# Reading an antibody interface around a loop tryptophan

Let's start with a tryptophan. It sits on a loop of our target, an MmcQ/YjbR family DNA-binding protein from Actinocatenispora, and both chains of an antibody Fv gather around it. The structures here are computed rather than measured, so take every effect on binding as a prediction.

The target: MAGATFEQVRGIALGLPGAEEVSTWGTETVFQVGGKMFAVAAPDEPHATVKSTPDEQASLVARDPDTYAVAPTTGRFGWVRVELARVDPAALRALLVAAWRAAAPRRLTTGYDTEPT

The starting Fv: VH: QVQLVESGGGVVRPGRSLRLSCAASGFTLSKYGMNWVRQAPGKGLEWVAYIGNKRRVEYYRDSVKGRFTISRDDSKNTLYLQMNSLRTEDTAVYYCARDDIERLPDGRRIAIIAVWGLGTTVTVSS VL: DIVMTQSPLSLSVTPGEPASISCRSSQSLDEDDFFHQLDWYLQKPGHSPQLLIYLTSYRASGVPDRFSGSGSGTEYTLKISRVEAEDVGVYYCMQSGPTTRTFGQGTKLEIK

Modelled complex:
């Protein structure tokens, strides 16, 4: 059975150029780049909330409603709630990279797209 | 019961310093982020400063940056506000206030200012 | 910093009638590039402030369901469906941004 953990979310997010982990007002781990959030998670929570688009959110929820849901407070902006115990790790990585790309300054995304992996 | 009691207010001249204290009882201060909020006579509320509990992050309103320092002594269950270079516009009742963390149905956590002290009065005048 | 502007600054209400208080922010509080939070407080005469509503529409513990909040973008509203004598005081909106909090100037509610 596929699945992921908070530590995998954190590891993927912090591995992206310019990404940083912040906890504003002592709440939860926010992953941001250039001052813009792209993911939210906590070590004792079963899900993460990831920045996406309204179209991709709708597609994900339609294909796998047990894994993906509309985020309750940011869902109108296309954020997706991801059930970590169910998500395929490769799909999680792709979502986090796409979220970072949408939030990051162009200089970072240009460098990332041209860097050897 | 949960209580916050401020002290150290008084009358001072512009340019002087004053240190406020906030004694917490009924809870362990080290588990919470803490704020100072002020209210000038006949005016509205104005957030002043915040200090985190774990990472000790400090946030300040712009008008007090470099002049005020929020601090905490968790072993004494006490919050402080050191106010230097006081100005007449700093005249206010100063409230100590505790953040609580609320968990939303989607697992998201947010901070709210849930517990307020009684206030202590600071008057800055010539 | 974000400026929070409340209207009206004062209102007088007959008991049992509804009341509505608006709060406008100088910039959108629900932009998807960073997180902002809008809360409502009441300061009764002679008392410290108390939380009423958090994150636009969630009622704090012990707050009657005649209080409701709504809004998005730059416009937020607190409604009291049926004003009671105990509702007298000054109402404040407050936004929490990434590192600062900003109150509106307050709305005084009185009984006619």

H: and L: mark the antibody's heavy and light chains, each numbered sequentially, and unprefixed residues belong to the target.

Our tryptophan is Trp25. Against it lie H:Trp47, H:Tyr50, H:Tyr59, H:Ala111 and L:Arg101, while the backbone of L:Gly97 hydrogen-bonds to it. Further out, arginines in CDR-H3 pair with Asp44 and Glu45, and aspartates in CDR-L1 pair with Lys51 and Arg76. This design is our first running best.

## The Trp25 pocket and its flanks

After H:D106I/L:R101V, predicted binding is worse than that of the running best. H:Asp106 normally rests on Pro72 and L:Arg101 on Trp25. The variant cannot be placed reliably on the target, so we can neither inspect new contacts nor divide the blame.

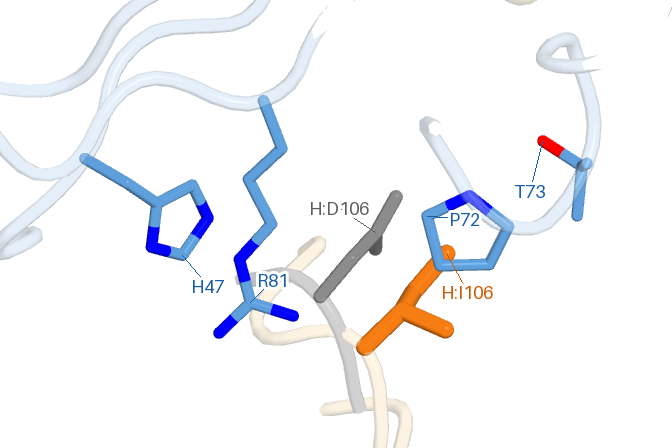
H:D106I near Pro72 and Thr73, with the old side chain gray, the new one orange and target residues blue. Throughout, dashed lines are the polar contacts of just the one model drawn; only those that persist from model to model count as bonds in the text.

Once H:D99N is introduced, the modelled interaction stays about the same. In CDR-H3, the aspartate only grazes Trp25, whereas the asparagine hydrogen-bonds to its backbone. But H:Tyr50 loses its own bond to that backbone, so the changes may cancel. We keep the aspartate.

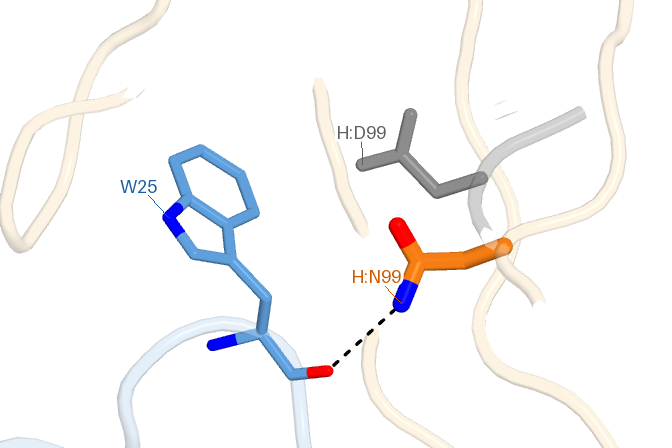
H:D99N beside Trp25.

For the H:I101W/L:R101N variant, predicted binding strength shrinks sharply. It replaces the isoleucine lying on Thr27 and the arginine lying on Trp25, and no dependable pose emerges. The larger tryptophan may crowd the site, or the shorter asparagine may uncover Trp25.

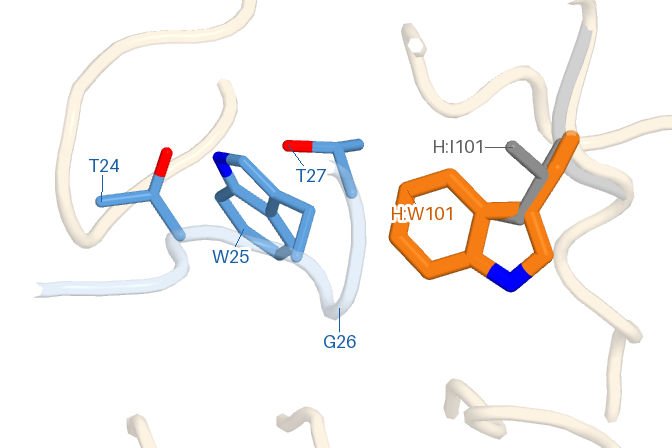
H:I101W laid onto the earlier design's pose, with Thr24, Trp25, Gly26 and Thr27.

Now look at L:F35Y, which hardly moves predicted binding. This CDR-L1 phenylalanine leans on Met37, while the tyrosine finds no lasting contact. That packing apparently contributes little here, and the starting design stays.

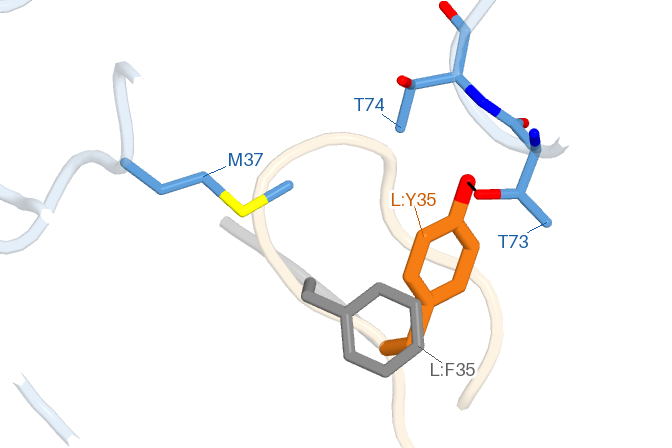
L:F35Y with Met37, Thr73 and Thr74.

After L:G97L/L:R101V, computed binding is far worse than that of the running best. Both original CDR-L3 residues touch Trp25, the glycine through its backbone, and the variant has no trustworthy pose. There may be little room for a side chain at the glycine, although losing the arginine could matter too.

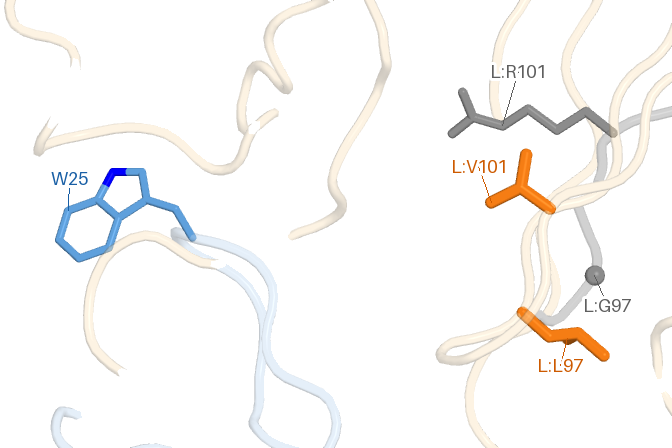
L:G97L/L:R101V around Trp25.

## CDR-L1 and the pocket walls

Once L:D32E is introduced, the predicted interaction strengthens. Like the aspartate, the glutamate forms a salt bridge with Lys51 and lies against Phe77, so the differences are elsewhere. H:Arg55 gains a salt bridge with Glu21, H:Arg108 settles against Thr73, and L:Asp30 adds a backbone hydrogen bond to Arg76. Meanwhile, L:Asp30 leaves Phe77 and L:Phe35 leaves Met37.

An extra methylene may preserve the charge pair while letting the Fv seat itself differently. We carry L:D32E forward.

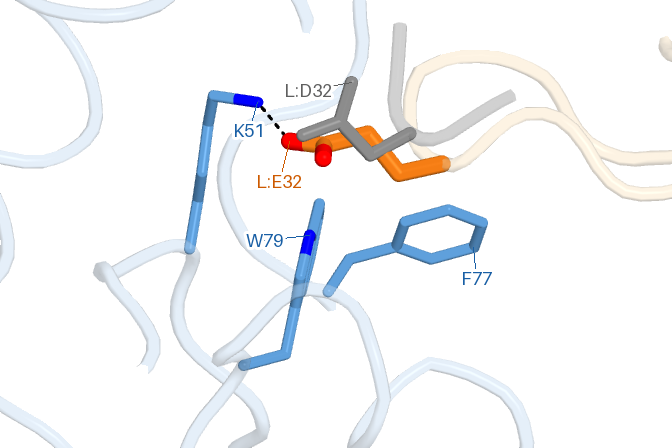
L:D32E with Lys51, Phe77 and Trp79.

For the H:A111M variant, expected binding strength falls steeply. In the running best, this CDR-H3 alanine just brushes Trp25 and Thr27, and with methionine the pose becomes uncertain. The longer side chain probably does not fit, since light contact need not mean spare room.

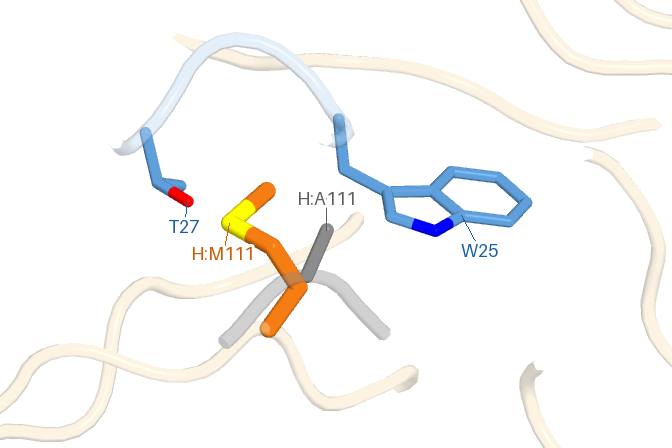
H:A111M beside Trp25 and Thr27.

Consider L:F34G/L:F35Y, which impairs predicted binding. L:Phe34 covers Gly35 and Lys36, but the glycine merely skims Met37. Next door, L:Phe35 now rests on Trp25, whereas the tyrosine meets Thr24.

The backbone hydrogen bond between L:Asp33 and Met37 disappears, and H:Arg55 loses both its Glu21 salt bridge and an unfavorable approach to Arg10. Since L:F35Y was neutral earlier, suspicion falls on the flexible glycine, though the background has changed.

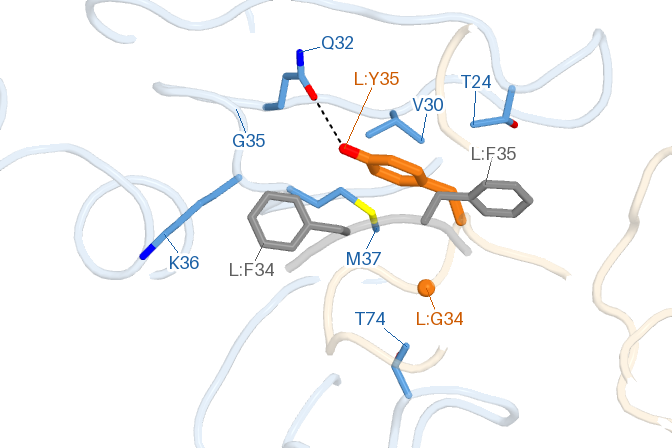
L:F34G/L:F35Y with Thr24, Gly35, Lys36 and Met37.

After L:F34G/L:F35L, modelled binding is far worse than that of the running best. The glycine holds no stable contact in place of Gly35 and Lys36, and the leucine trades Trp25 for Val30 and Met37. L:Asp33 now leans on Met37, but loses its backbone bond there, its Lys36 packing and a salt bridge with Lys51. Both glycine variants disturb this neighbor, suggesting that a side chain at L:34 helps position the loop.

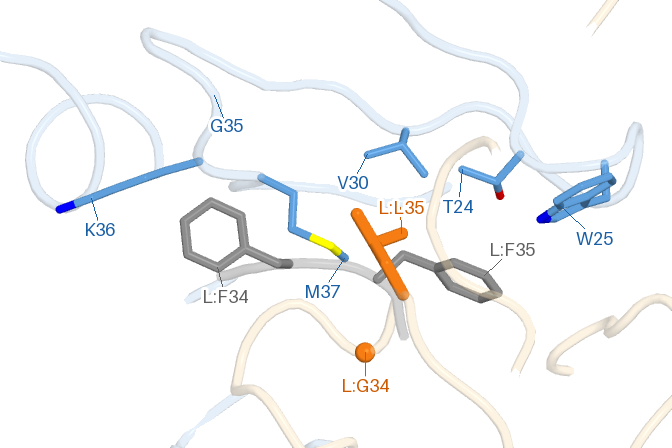
L:F34G/L:F35L with Trp25, Val30, Gly35, Lys36 and Met37.

Once H:Y59W/L:F34L is introduced, the computed interaction weakens. In CDR-H2, H:Tyr59 lies on Trp25 and hydrogen-bonds to the Ser23 backbone, and the tryptophan exchanges both for contact with Thr24. The leucine abandons Gly35 and Lys36 and scarcely reaches Met37, which L:Phe35 regains. Either mutation could account for the decline.

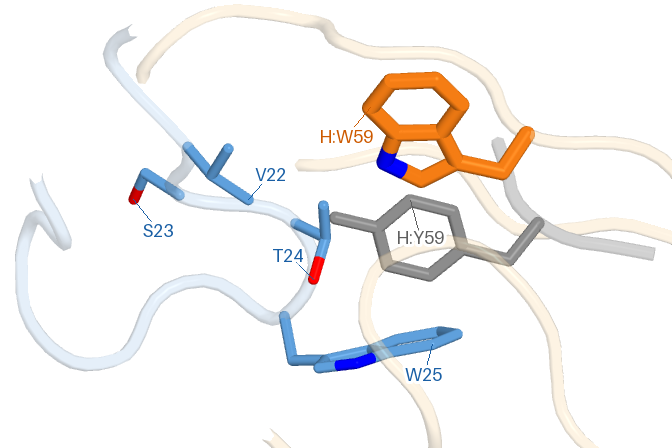
H:Y59W with Val22, Ser23, Thr24 and Trp25.

## CDR-L3 and the strands beside Trp25

Turn to L:P98L, which improves predicted binding. The proline hardly reaches Trp25, while the leucine extends to Val22 and Val30 on the neighboring strands. Burying these nonpolar side chains together is the likely benefit. L:P98L joins L:D32E in the running best.

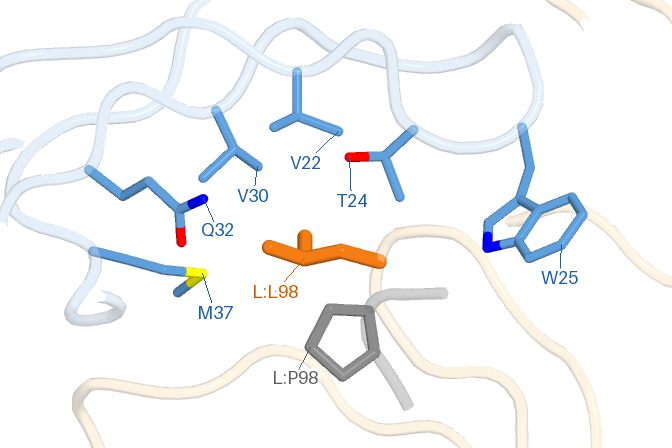
L:P98L with Val22, Trp25 and Val30.

For the L:G97W variant, predicted binding strength shrinks. The new ring reaches Met37, but this position's backbone bond to Trp25 goes, with L:Leu98 making one instead. H:Arg108 also leaves Pro72, L:Asp33 leaves Lys36, and L:Glu32 loses a hydrogen bond to Trp79. Bulk here seems to displace other loops.

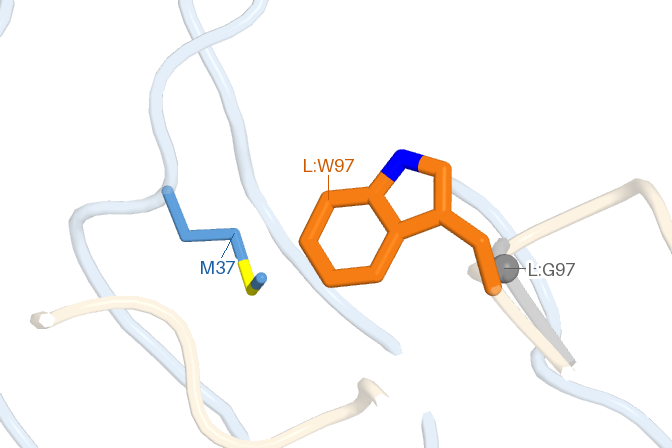
L:G97W beside Met37.

## The light chain around Met37

After L:D33Y/L:F34R, predicted binding is better than that of the running best. The tyrosine keeps the aspartate's Lys36 packing and backbone bond to Met37. It gives up the Lys51 salt bridge, but lies against Lys51 and Ala103 and hydrogen-bonds to the backbone of Ala102, in a helix. Remember that lysine offers a hydrocarbon stem as well as a charge, which may suit this ring.

The arginine swaps the phenylalanine's Lys36 packing for a hydrogen bond to the Gly35 backbone. Nearby, L:Glu32 gains packing against Lys51 and loses a hydrogen bond to Trp79, and L:Phe35 leaves Trp25. We carry both mutations forward.

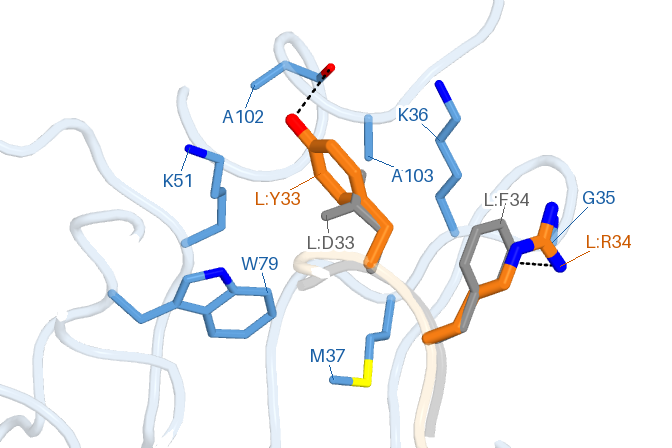
L:D33Y/L:F34R with Gly35, Lys36, Met37, Lys51, Ala102 and Ala103.

Once L:F35L is introduced, the modelled interaction persists essentially unaltered. Leucine rests on Met37 just as phenylalanine does, so an aromatic ring appears optional. The running best keeps its phenylalanine.

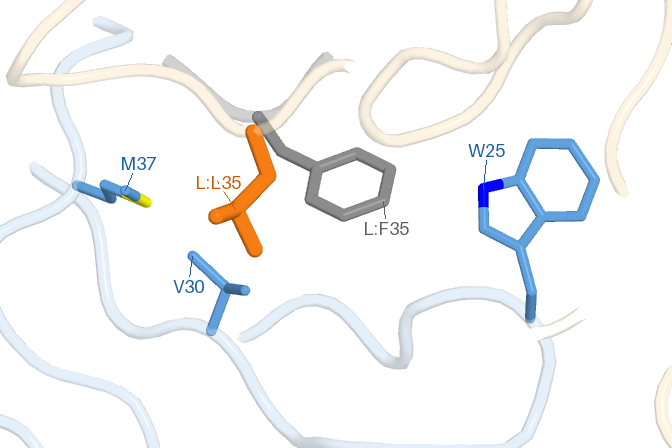
L:F35L with Trp25, Val30 and Met37.

For the L:Y33D/L:L98I variant, expected binding strength drops. Of the tyrosine's contacts, the aspartate retains only Lys36, and L:Glu32 loses its packing against Lys51. The isoleucine keeps the leucine's current contact with Thr24 but exchanges Val30 for Val22 and Met37, while H:Val57 picks up Ser23. Losing the tyrosine's broad footprint looks the likelier cause.

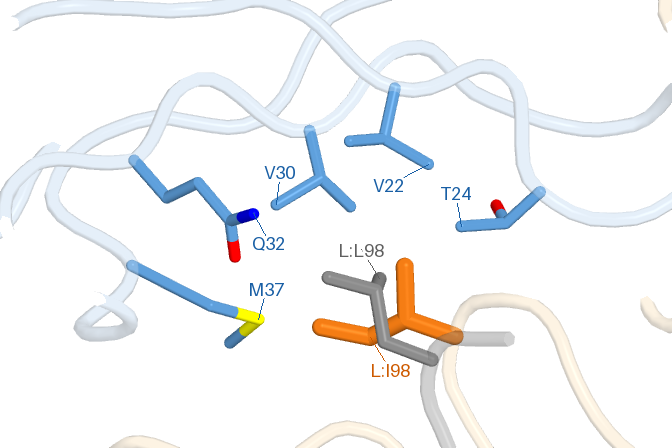
L:L98I with Val22, Thr24, Val30 and Met37.

Take L:L98I alone, which leaves predicted binding about level and is not adopted. The isoleucine again keeps Thr24 and trades Val30 for Val22 and Met37, so this patch seems to accept either isomer. That points to L:Y33D as the cause of the preceding loss.

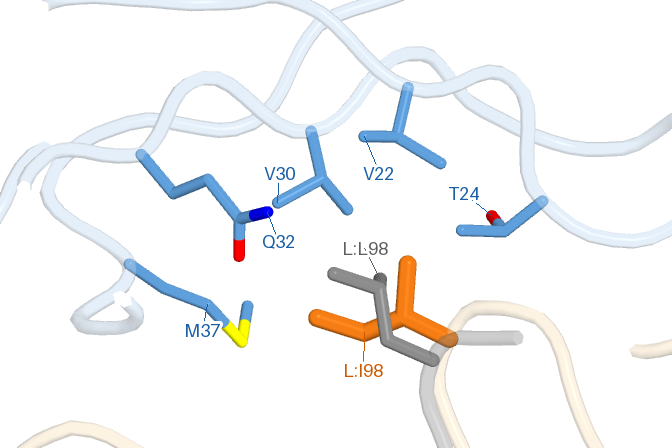
L:L98I among Val22, Thr24, Val30, Gln32 and Met37.

## The whole interface

The overall best carries L:D32E/L:D33Y/L:F34R/L:P98L with an unchanged heavy chain. It has a confidently modelled interface and is predicted to bind far better than the start.

Its sequence: VH: QVQLVESGGGVVRPGRSLRLSCAASGFTLSKYGMNWVRQAPGKGLEWVAYIGNKRRVEYYRDSVKGRFTISRDDSKNTLYLQMNSLRTEDTAVYYCARDDIERLPDGRRIAIIAVWGLGTTVTVSS VL: DIVMTQSPLSLSVTPGEPASISCRSSQSLDEEYRFHQLDWYLQKPGHSPQLLIYLTSYRASGVPDRFSGSGSGTEYTLKISRVEAEDVGVYYCMQSGLTTRTFGQGTKLEIK

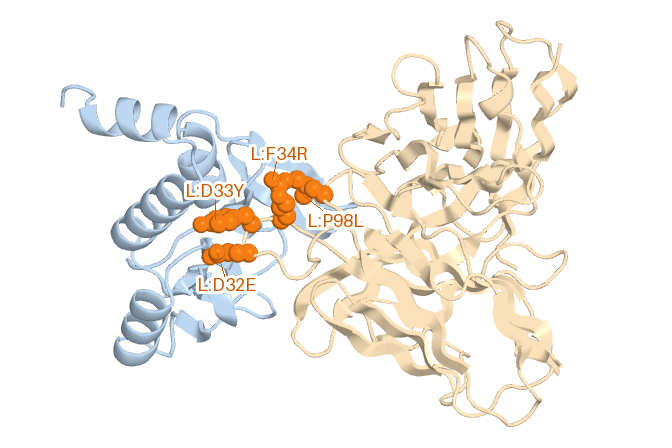
The final complex, with the target pale blue, the binder pale orange and side chains that differ from the start as orange spheres.

So what does this target want? The predictions favor keeping Trp25 enclosed by aromatic H:Trp47, H:Tyr50 and H:Tyr59, with small residues at H:111 and L:97. Every variant lacking L:Arg101 fares worse, though none changes it alone. The salt bridges to Asp44, Glu45 and Arg76 remain, their importance untested.

The predicted gains come from the light chain: glutamate at L:32 for Lys51, tyrosine at L:33 reaching Ala102 and Ala103, and a branched hydrophobic residue at L:98 for the strands. At L:34, the models favor a side chain that reaches Gly35 or Lys36, although arginine's own contribution is never isolated. L:35 tolerates phenylalanine, tyrosine or leucine.

What the predictions discourage is glycine at L:34, loss of the backbone bond to Met37, and added bulk at the small positions beside Trp25.